# Editing a nanobody against structural protein P5

The target was structural protein P5 from Comamonadaceae, possibly a single domain of it.

Target sequence: MAADQSSDPRFVVFEAPVWGLRALAKVLLSYSRKYGLRTPEAIVGRWAPPTENDTGAYARQVAKALAVGVGDVVDLENAGTLAVLVAAIVSHENGEQPYSSALIAQAVALALE

Starting nanobody, numbered sequentially rather than by an antibody scheme: QVQLQESGGGLVQAGGSLRLSCAASGRTFSDYSIGWFRQAPGKEREFVTAIGRDDGITNYADSVKGRFTISRDNAKNTAYLQMNSLKPEDTAVYYCAGTRSLLWFRISSYAYWGQGTQVTVSS

Co-folded model of the target and the binder:
Amino acid sequence: MAADQSSDPRFVVFEAPVWGLRALAKVLLSYSRKYGLRTPEAIVGRWAPPTENDTGAYARQVAKALAVGVGDVVDLENAGTLAVLVAAIVSHENGEQPYSSALIAQAVALALE
Amino acid sequence: QVQLQESGGGLVQAGGSLRLSCAASGRTFSDYSIGWFRQAPGKEREFVTAIGRDDGITNYADSVKGRFTISRDNAKNTAYLQMNSLKPEDTAVYYCAGTRSLLWFRISSYAYWGQGTQVTVSS
């Protein structure tokens, strides 16, 4: 865990993780609410199109984290589900997970208010 | 690839307003999320606000919420930062930056940077 980074006030300002994670959560909620994108494959396909991505592998990683199939509908209004989805996206895009589950849960709660 | 150029900086009294523009050259502006960052003398560059390429979802640093507004006009390849109720601590060089990353809220995601425009807020 990048604990030293999370305790540095300057790093928090640069990375601003809670409100950035909230913004990501809000995009995912918008996908569900406005466009009906509610399966791992639909969500990932909108966000990471296949040109230079292995969109299938990405969708499978997300589905595995959610314990569902890539075509299974998930409830993005569920805080636990949304938190897992946010965490999986960060892990995939970063190649590591620098944010605690508590921080992600906090950001998700703020996005759902 | 995109090239970005800020404008609209200047000297303003506390409580005043400025609008910064971030003009892009390039054919893919609509594919980029746009962020504004600032750097005061002797300090690290910090996140101010960003607007996503999809849906116009925005993210603001706590220090500017309610005072600053980001927007974009894809037809004009331009993003804007409306800064109201300016304070002396807002004094900095302001940079616009672009990214295609899904993590557009992180400074490390931004690959394309403007040259910066100075904003000075006098007390």

Every structure and outcome here was computed, and none was checked by experiment.

## 1. I107T

Let's begin in the binder's CDR3, where I107 only grazed the target's F14. Changing it to threonine was predicted to be harmless, though no improvement, so the starting design remained the baseline. T107 made no lasting contact, which suggests the original touch mattered little.

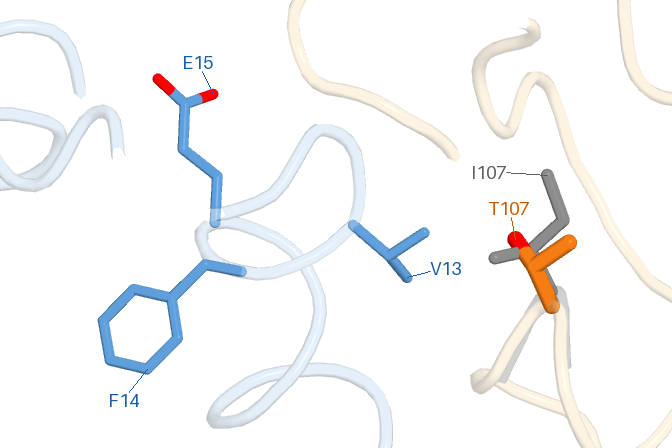
I107T near the target's V13, F14 and E15, with the old side chain gray, the new one orange and target residues blue. These views use one predicted model apiece and draw its polar contacts as dashes; the description keeps to bonds found in a majority of the models.

## 2. D54G

Over in CDR2, D54 lay lightly against the target's Y31, R46 and W47. With glycine there, predicted affinity fell, and the edit was dropped. The mutant had no reliable placement. Perhaps the negative charge near R46 was useful, or glycine loosened the loop.

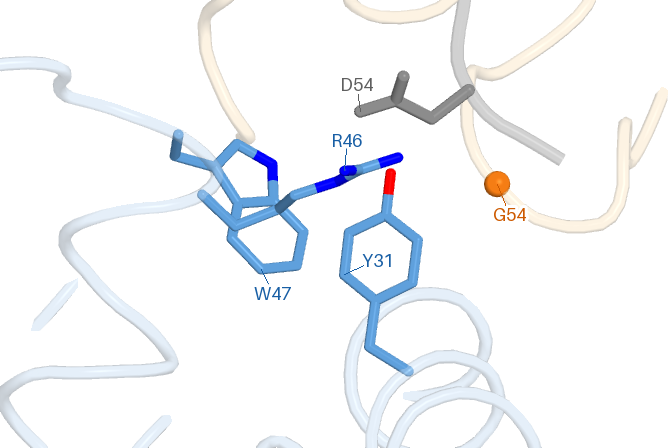
D54G with the target's Y31, R46 and W47.

## 3. F105R

Back in CDR3, F105 rested on the target's G20. Arginine in its place was predicted to improve binding greatly, and this mutant became the baseline.

R105 formed a salt bridge with the target's E15, and the binder shifted. Its D54 now hydrogen-bonded to the target's Y35, its N59 bonded to the backbone of W19, and its R100 packed against P49. The gain probably reflected this whole rearrangement as well as the charge pair.

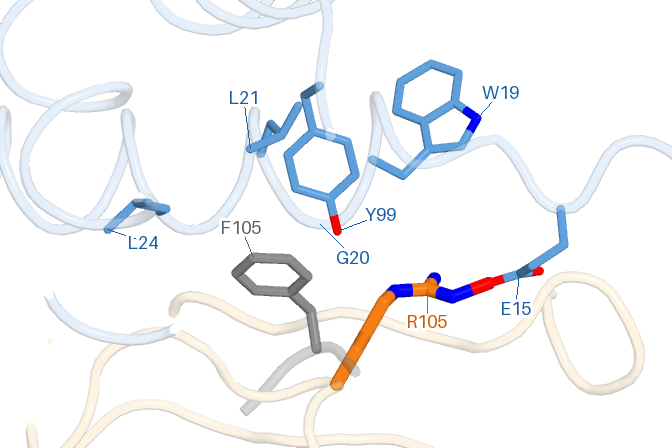
F105R amid the target's E15, W19, G20, L21, L24 and Y99.

## 4. W104F

Next door, the binder's W104 covered the target's A23 and V27. The calculation strongly disfavored phenylalanine, so tryptophan stayed. No dependable pose emerged. These small nonpolar target residues may need the broader ring to cover them.

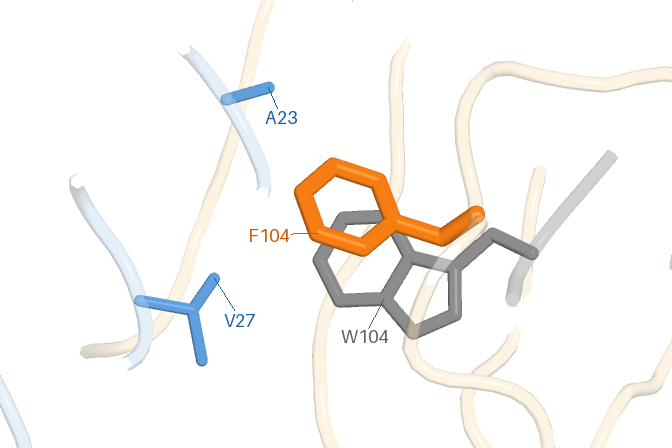
W104F beside the target's A23 and V27.

## 5. N59Y and R100L

Now consider two edits at once. In CDR2, N59 hydrogen-bonded to the target's W19 backbone and packed on A23. In CDR3, R100 lay against the target's P49 and E52, making a salt bridge with the latter.

The pair was predicted to be very damaging and was discarded. The mutant could not be placed confidently. Tyrosine may have crowded the site, and leucine cannot form a salt bridge, but we cannot apportion the blame.

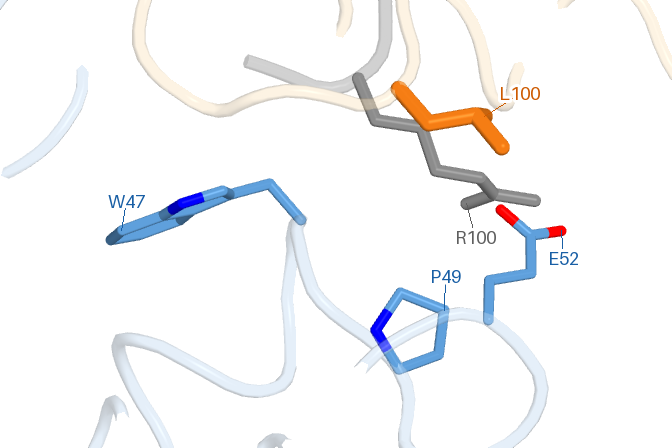
R100L, laid onto the earlier pose, with the target's W47, P49 and E52.

## 6. Y32R

In CDR1, Y32 just brushed the target's E52. With arginine, predicted affinity fell sharply, and the baseline stood. There was no trustworthy pose, even though a positive charge might seem to suit E52. So faint a contact does not explain the loss.

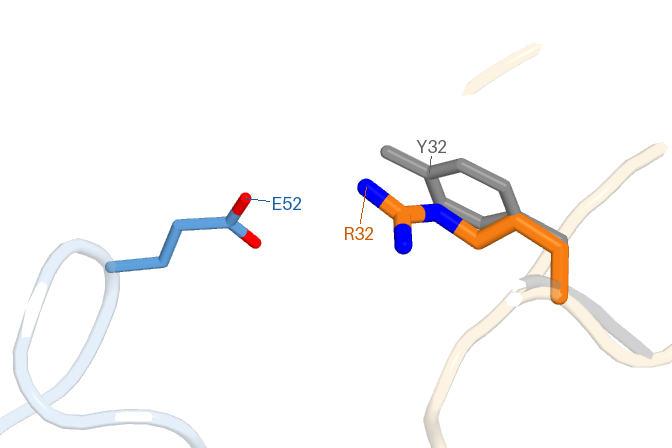
Y32R, laid onto the earlier pose, near the target's E52.

## 7. I57V and L102R

Here, I57 in CDR2 packed against the target's K26 and V27, while L102 in CDR3 nestled among its L24, V27, L28 and W47. Together, the edits were predicted to impair binding severely, and neither was kept.

The binder found no convincing position. Burying a charge in that hydrophobic patch was a likely cost, although the shorter valine could also have contributed.

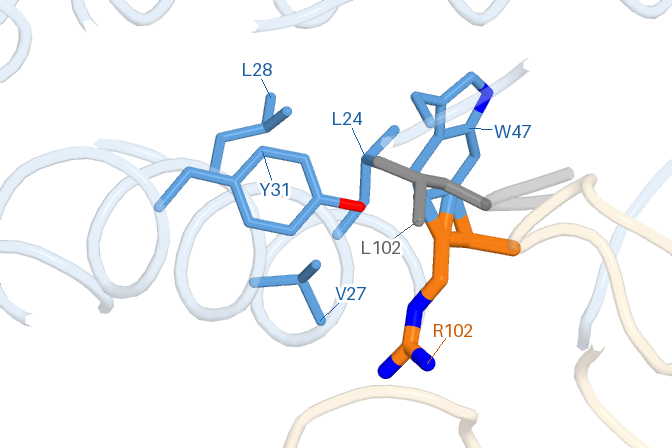
L102R among the target's L24, V27, L28, Y31 and W47.

## 8. R105F and S109G

This CDR3 mutant restored phenylalanine in place of R105, the partner of the target's E15, and changed S109, which had no steady contact. It was heavily disfavored by the calculation and set aside.

F105 packed on the target's G20, L21 and Y99, while G109 stayed clear. The binder moved: D54 traded the target's Y35 for Y31, and D55 bonded to S30 and K34, but N59 lost W19 and A23. This looked like a reversal of the earlier gain at 105, though a role for G109 cannot be excluded.

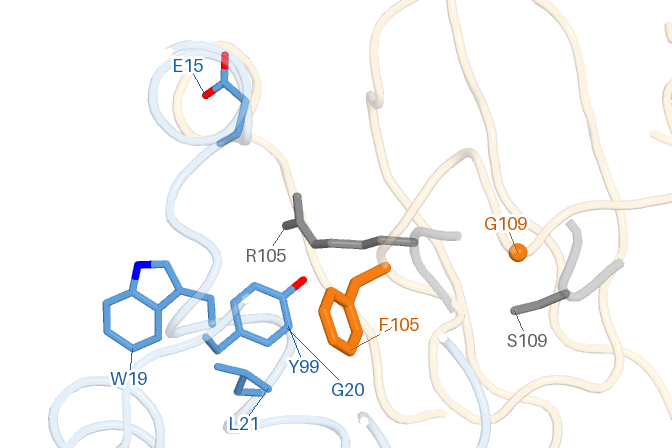
R105F and S109G, with the target's E15, W19, G20, L21 and Y99.

## 9. Y32W and R53G

We return to Y32, at the fringe of the target's E52, and add R53 in CDR2. That arginine packed against the target's R46 and hydrogen-bonded to its backbone, despite their like charges.

The combination was predicted to be very harmful, leaving the baseline unchanged. No pose was secure. Any relief from repulsion may have been outweighed by lost contacts, or the binder may simply have needed its tyrosine at 32.

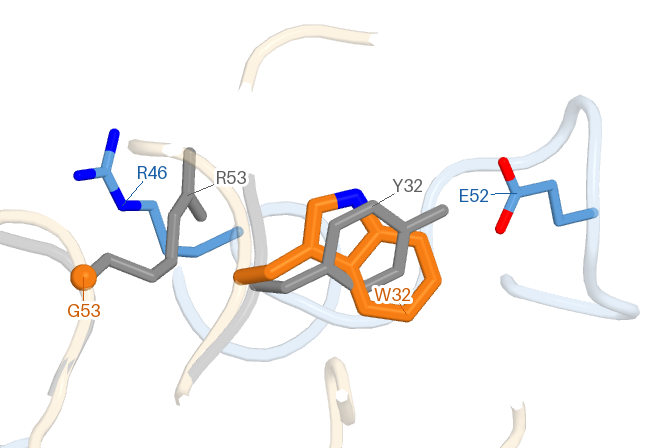
R53G and Y32W, laid onto the earlier pose, with the target's R46 and E52.

## 10. L102I and R105G

These edits touched two CDR3 contacts: L102 on the target's L24, V27, L28 and W47, and R105 on its E15. Predicted affinity fell steeply, and the mutant went no further.

I102 kept most of the patch, losing L28 and adding Y31 and E93, while G105 scarcely reached the target's V13 and F14. As the binder shifted, D54 lost the target's Y35 and R100 lost P49. Removing the side chain at 105 was a plausible cause, but isoleucine was never tested alone.

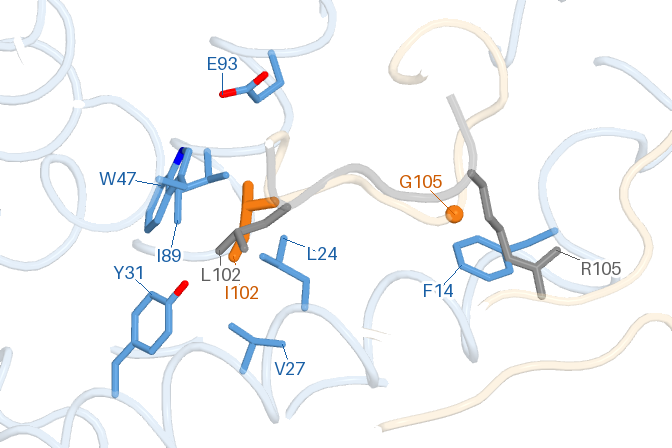
L102I and R105G, with the target's F14, L24, V27, Y31, W47, I89 and E93.

## 11. R105P

What about proline in place of the binder's R105 and its salt bridge to the target's E15? It was predicted to be highly damaging, so arginine remained. No clear pose was found. Proline offers little reach and restricts the backbone, and either could have mattered.

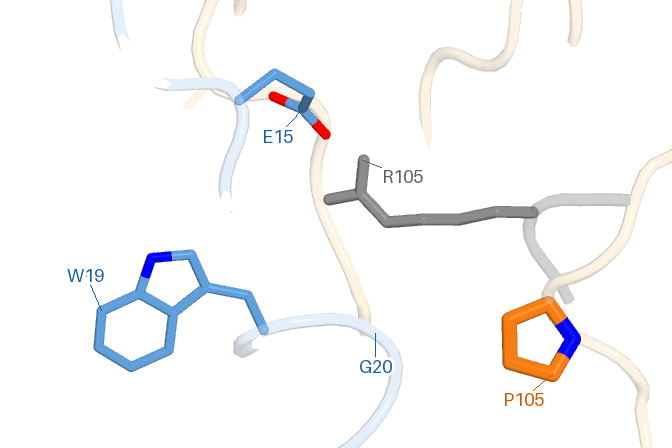
R105P, laid onto the earlier pose, near the target's E15, W19 and G20.

## 12. R100K and S101T

In CDR3, R100 contacted the target's P49 and E52, and S101 skimmed its W47 and E93. The calculation disfavored these conservative edits by a wide margin, and both were dropped.

The placement became uncertain even though the charge was preserved. Arginine's flat, hydrogen-bonding tip may have mattered, or threonine's branch may have disturbed the loop.

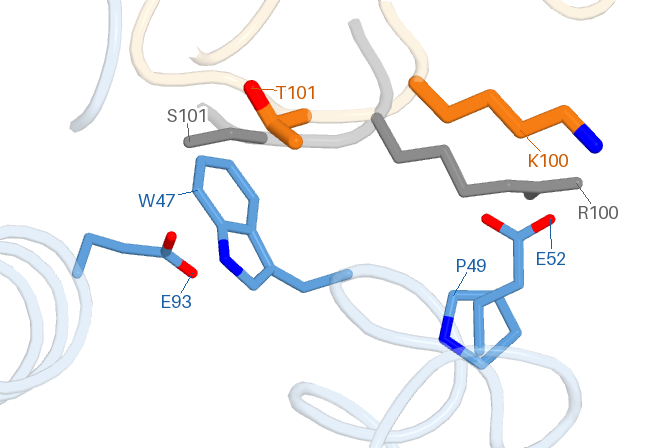
R100K and S101T, with the target's W47, P49, E52 and E93.

## 13. D55Q

In CDR2, D55 made only glancing contact with the target's V27, S30 and Y31. Glutamine was predicted to impair binding badly and was not retained. The mutant lacked a reliable pose. The contacts do not account for this, although aspartate may have supported the loop's turn.

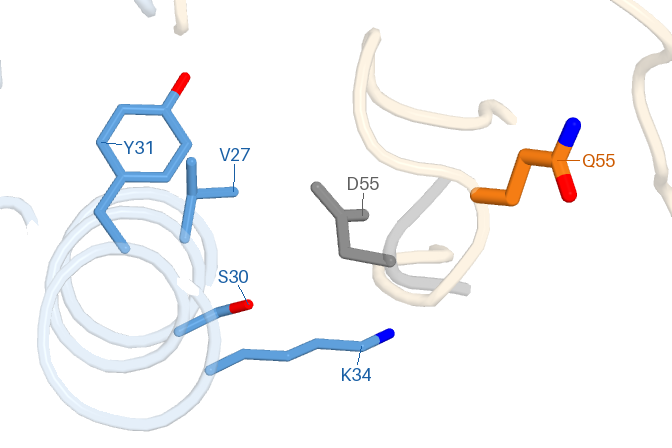
D55Q near the target's V27, S30, Y31 and K34.

## 14. S108K

Further along CDR3, S108 had no lasting contact with the target. Lysine there was predicted to be helpful, and this mutant became the baseline. K108 made no steady contact either, so the contacts leave the gain unexplained.

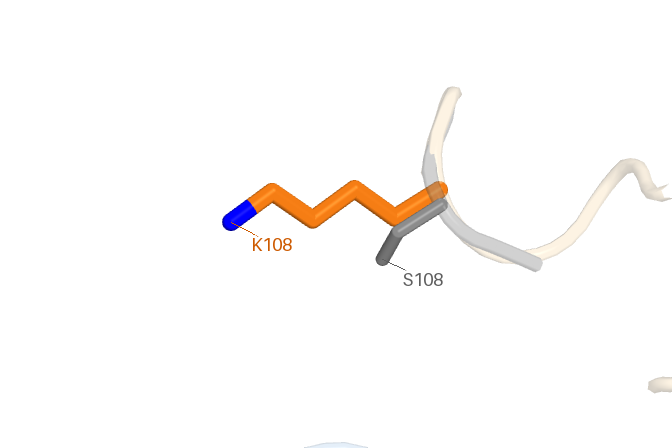
S108K, with no target residue close enough to be drawn.

## 15. R105W and R106L

In this baseline, the binder's R105 only grazed the target's A16, W19 and G20, while its R106 packed against and hydrogen-bonded to N94. With both replaced, predicted affinity rose, and the mutant took over as the baseline.

W105 packed on the target's G20, L21 and Y99 and hydrogen-bonded to Y99. L106 only brushed N94 and Y99, and the binder's N59 lost its bond to the target's W19. Tryptophan offers both a broad surface and a hydrogen-bond donor, which phenylalanine lacks. That may explain the gain, but the two edits share the credit.

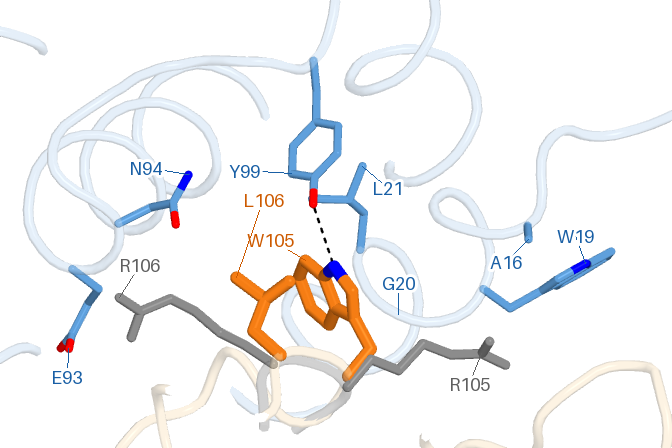
R105W and R106L, with the target's A16, W19, G20, L21, E93, N94 and Y99.

## 16. W105V

Now take the binder's W105, seated against the target's G20, L21 and Y99, and substitute valine. This was predicted to be very harmful, so tryptophan stayed. No confident placement remained. Valine was probably too short to span the site, and its side chain cannot hydrogen-bond.

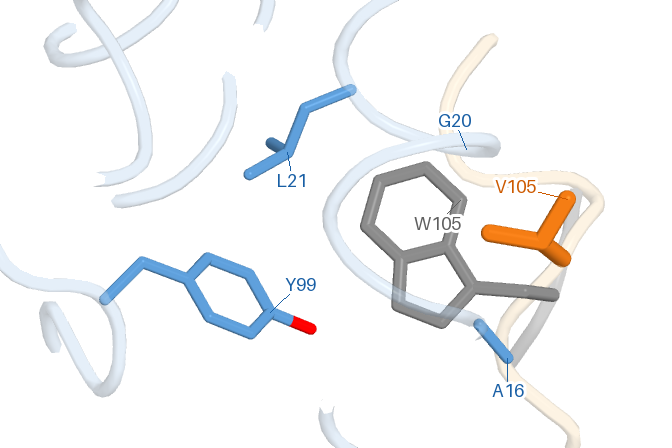
W105V with the target's A16, G20, L21 and Y99.

## What this target wants

The best design was mutant 15, carrying F105W, R106L and S108K. It had a confidently modelled interface and was predicted to bind far better than the start.

Final sequence: QVQLQESGGGLVQAGGSLRLSCAASGRTFSDYSIGWFRQAPGKEREFVTAIGRDDGITNYADSVKGRFTISRDNAKNTAYLQMNSLKPEDTAVYYCAGTRSLLWWLIKSYAYWGQGTQVTVSS

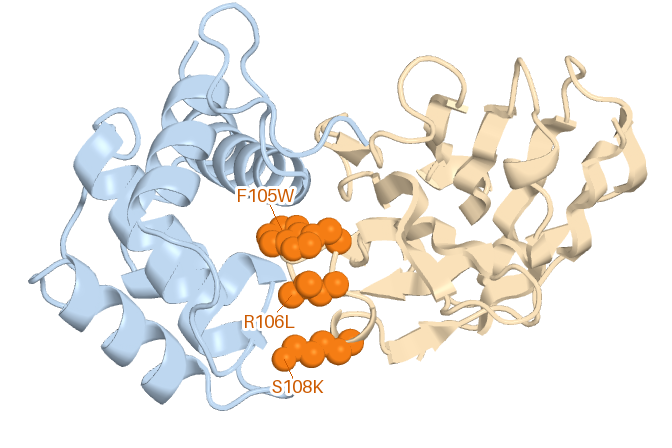
The final complex, with the target pale blue, the binder pale orange and side chains that differ from the start as orange spheres.

So what do the predictions favor? At the center, they favor nonpolar CDR3 side chains against the target's helices: L102 on L24, V27 and W47, L103 on V90, E93 and N94, and a broad tryptophan at 104 on A23 and V27. At binder position 105, they favor a long side chain that can donate a hydrogen bond, with tryptophan reaching the target's Y99 or arginine reaching E15.

Around that center, CDR2's I57 and N59 packed on the same helical face at the target's A23. The binder's R53 bonded to the backbone of the target's R46, and its acidic D54 engaged R46 and Y35. The binder's K108 hydrogen-bonded to the target's N94 in the final model, although its benefit appeared before that contact did.

The predictions argue against shrinking binder positions 104 or 105, putting glycine at 54 and, less certainly, placing a charge at 102. They also favor keeping the binder's Y32 and D55, and probably R100, since even residues at the edge of the interface proved costly to change.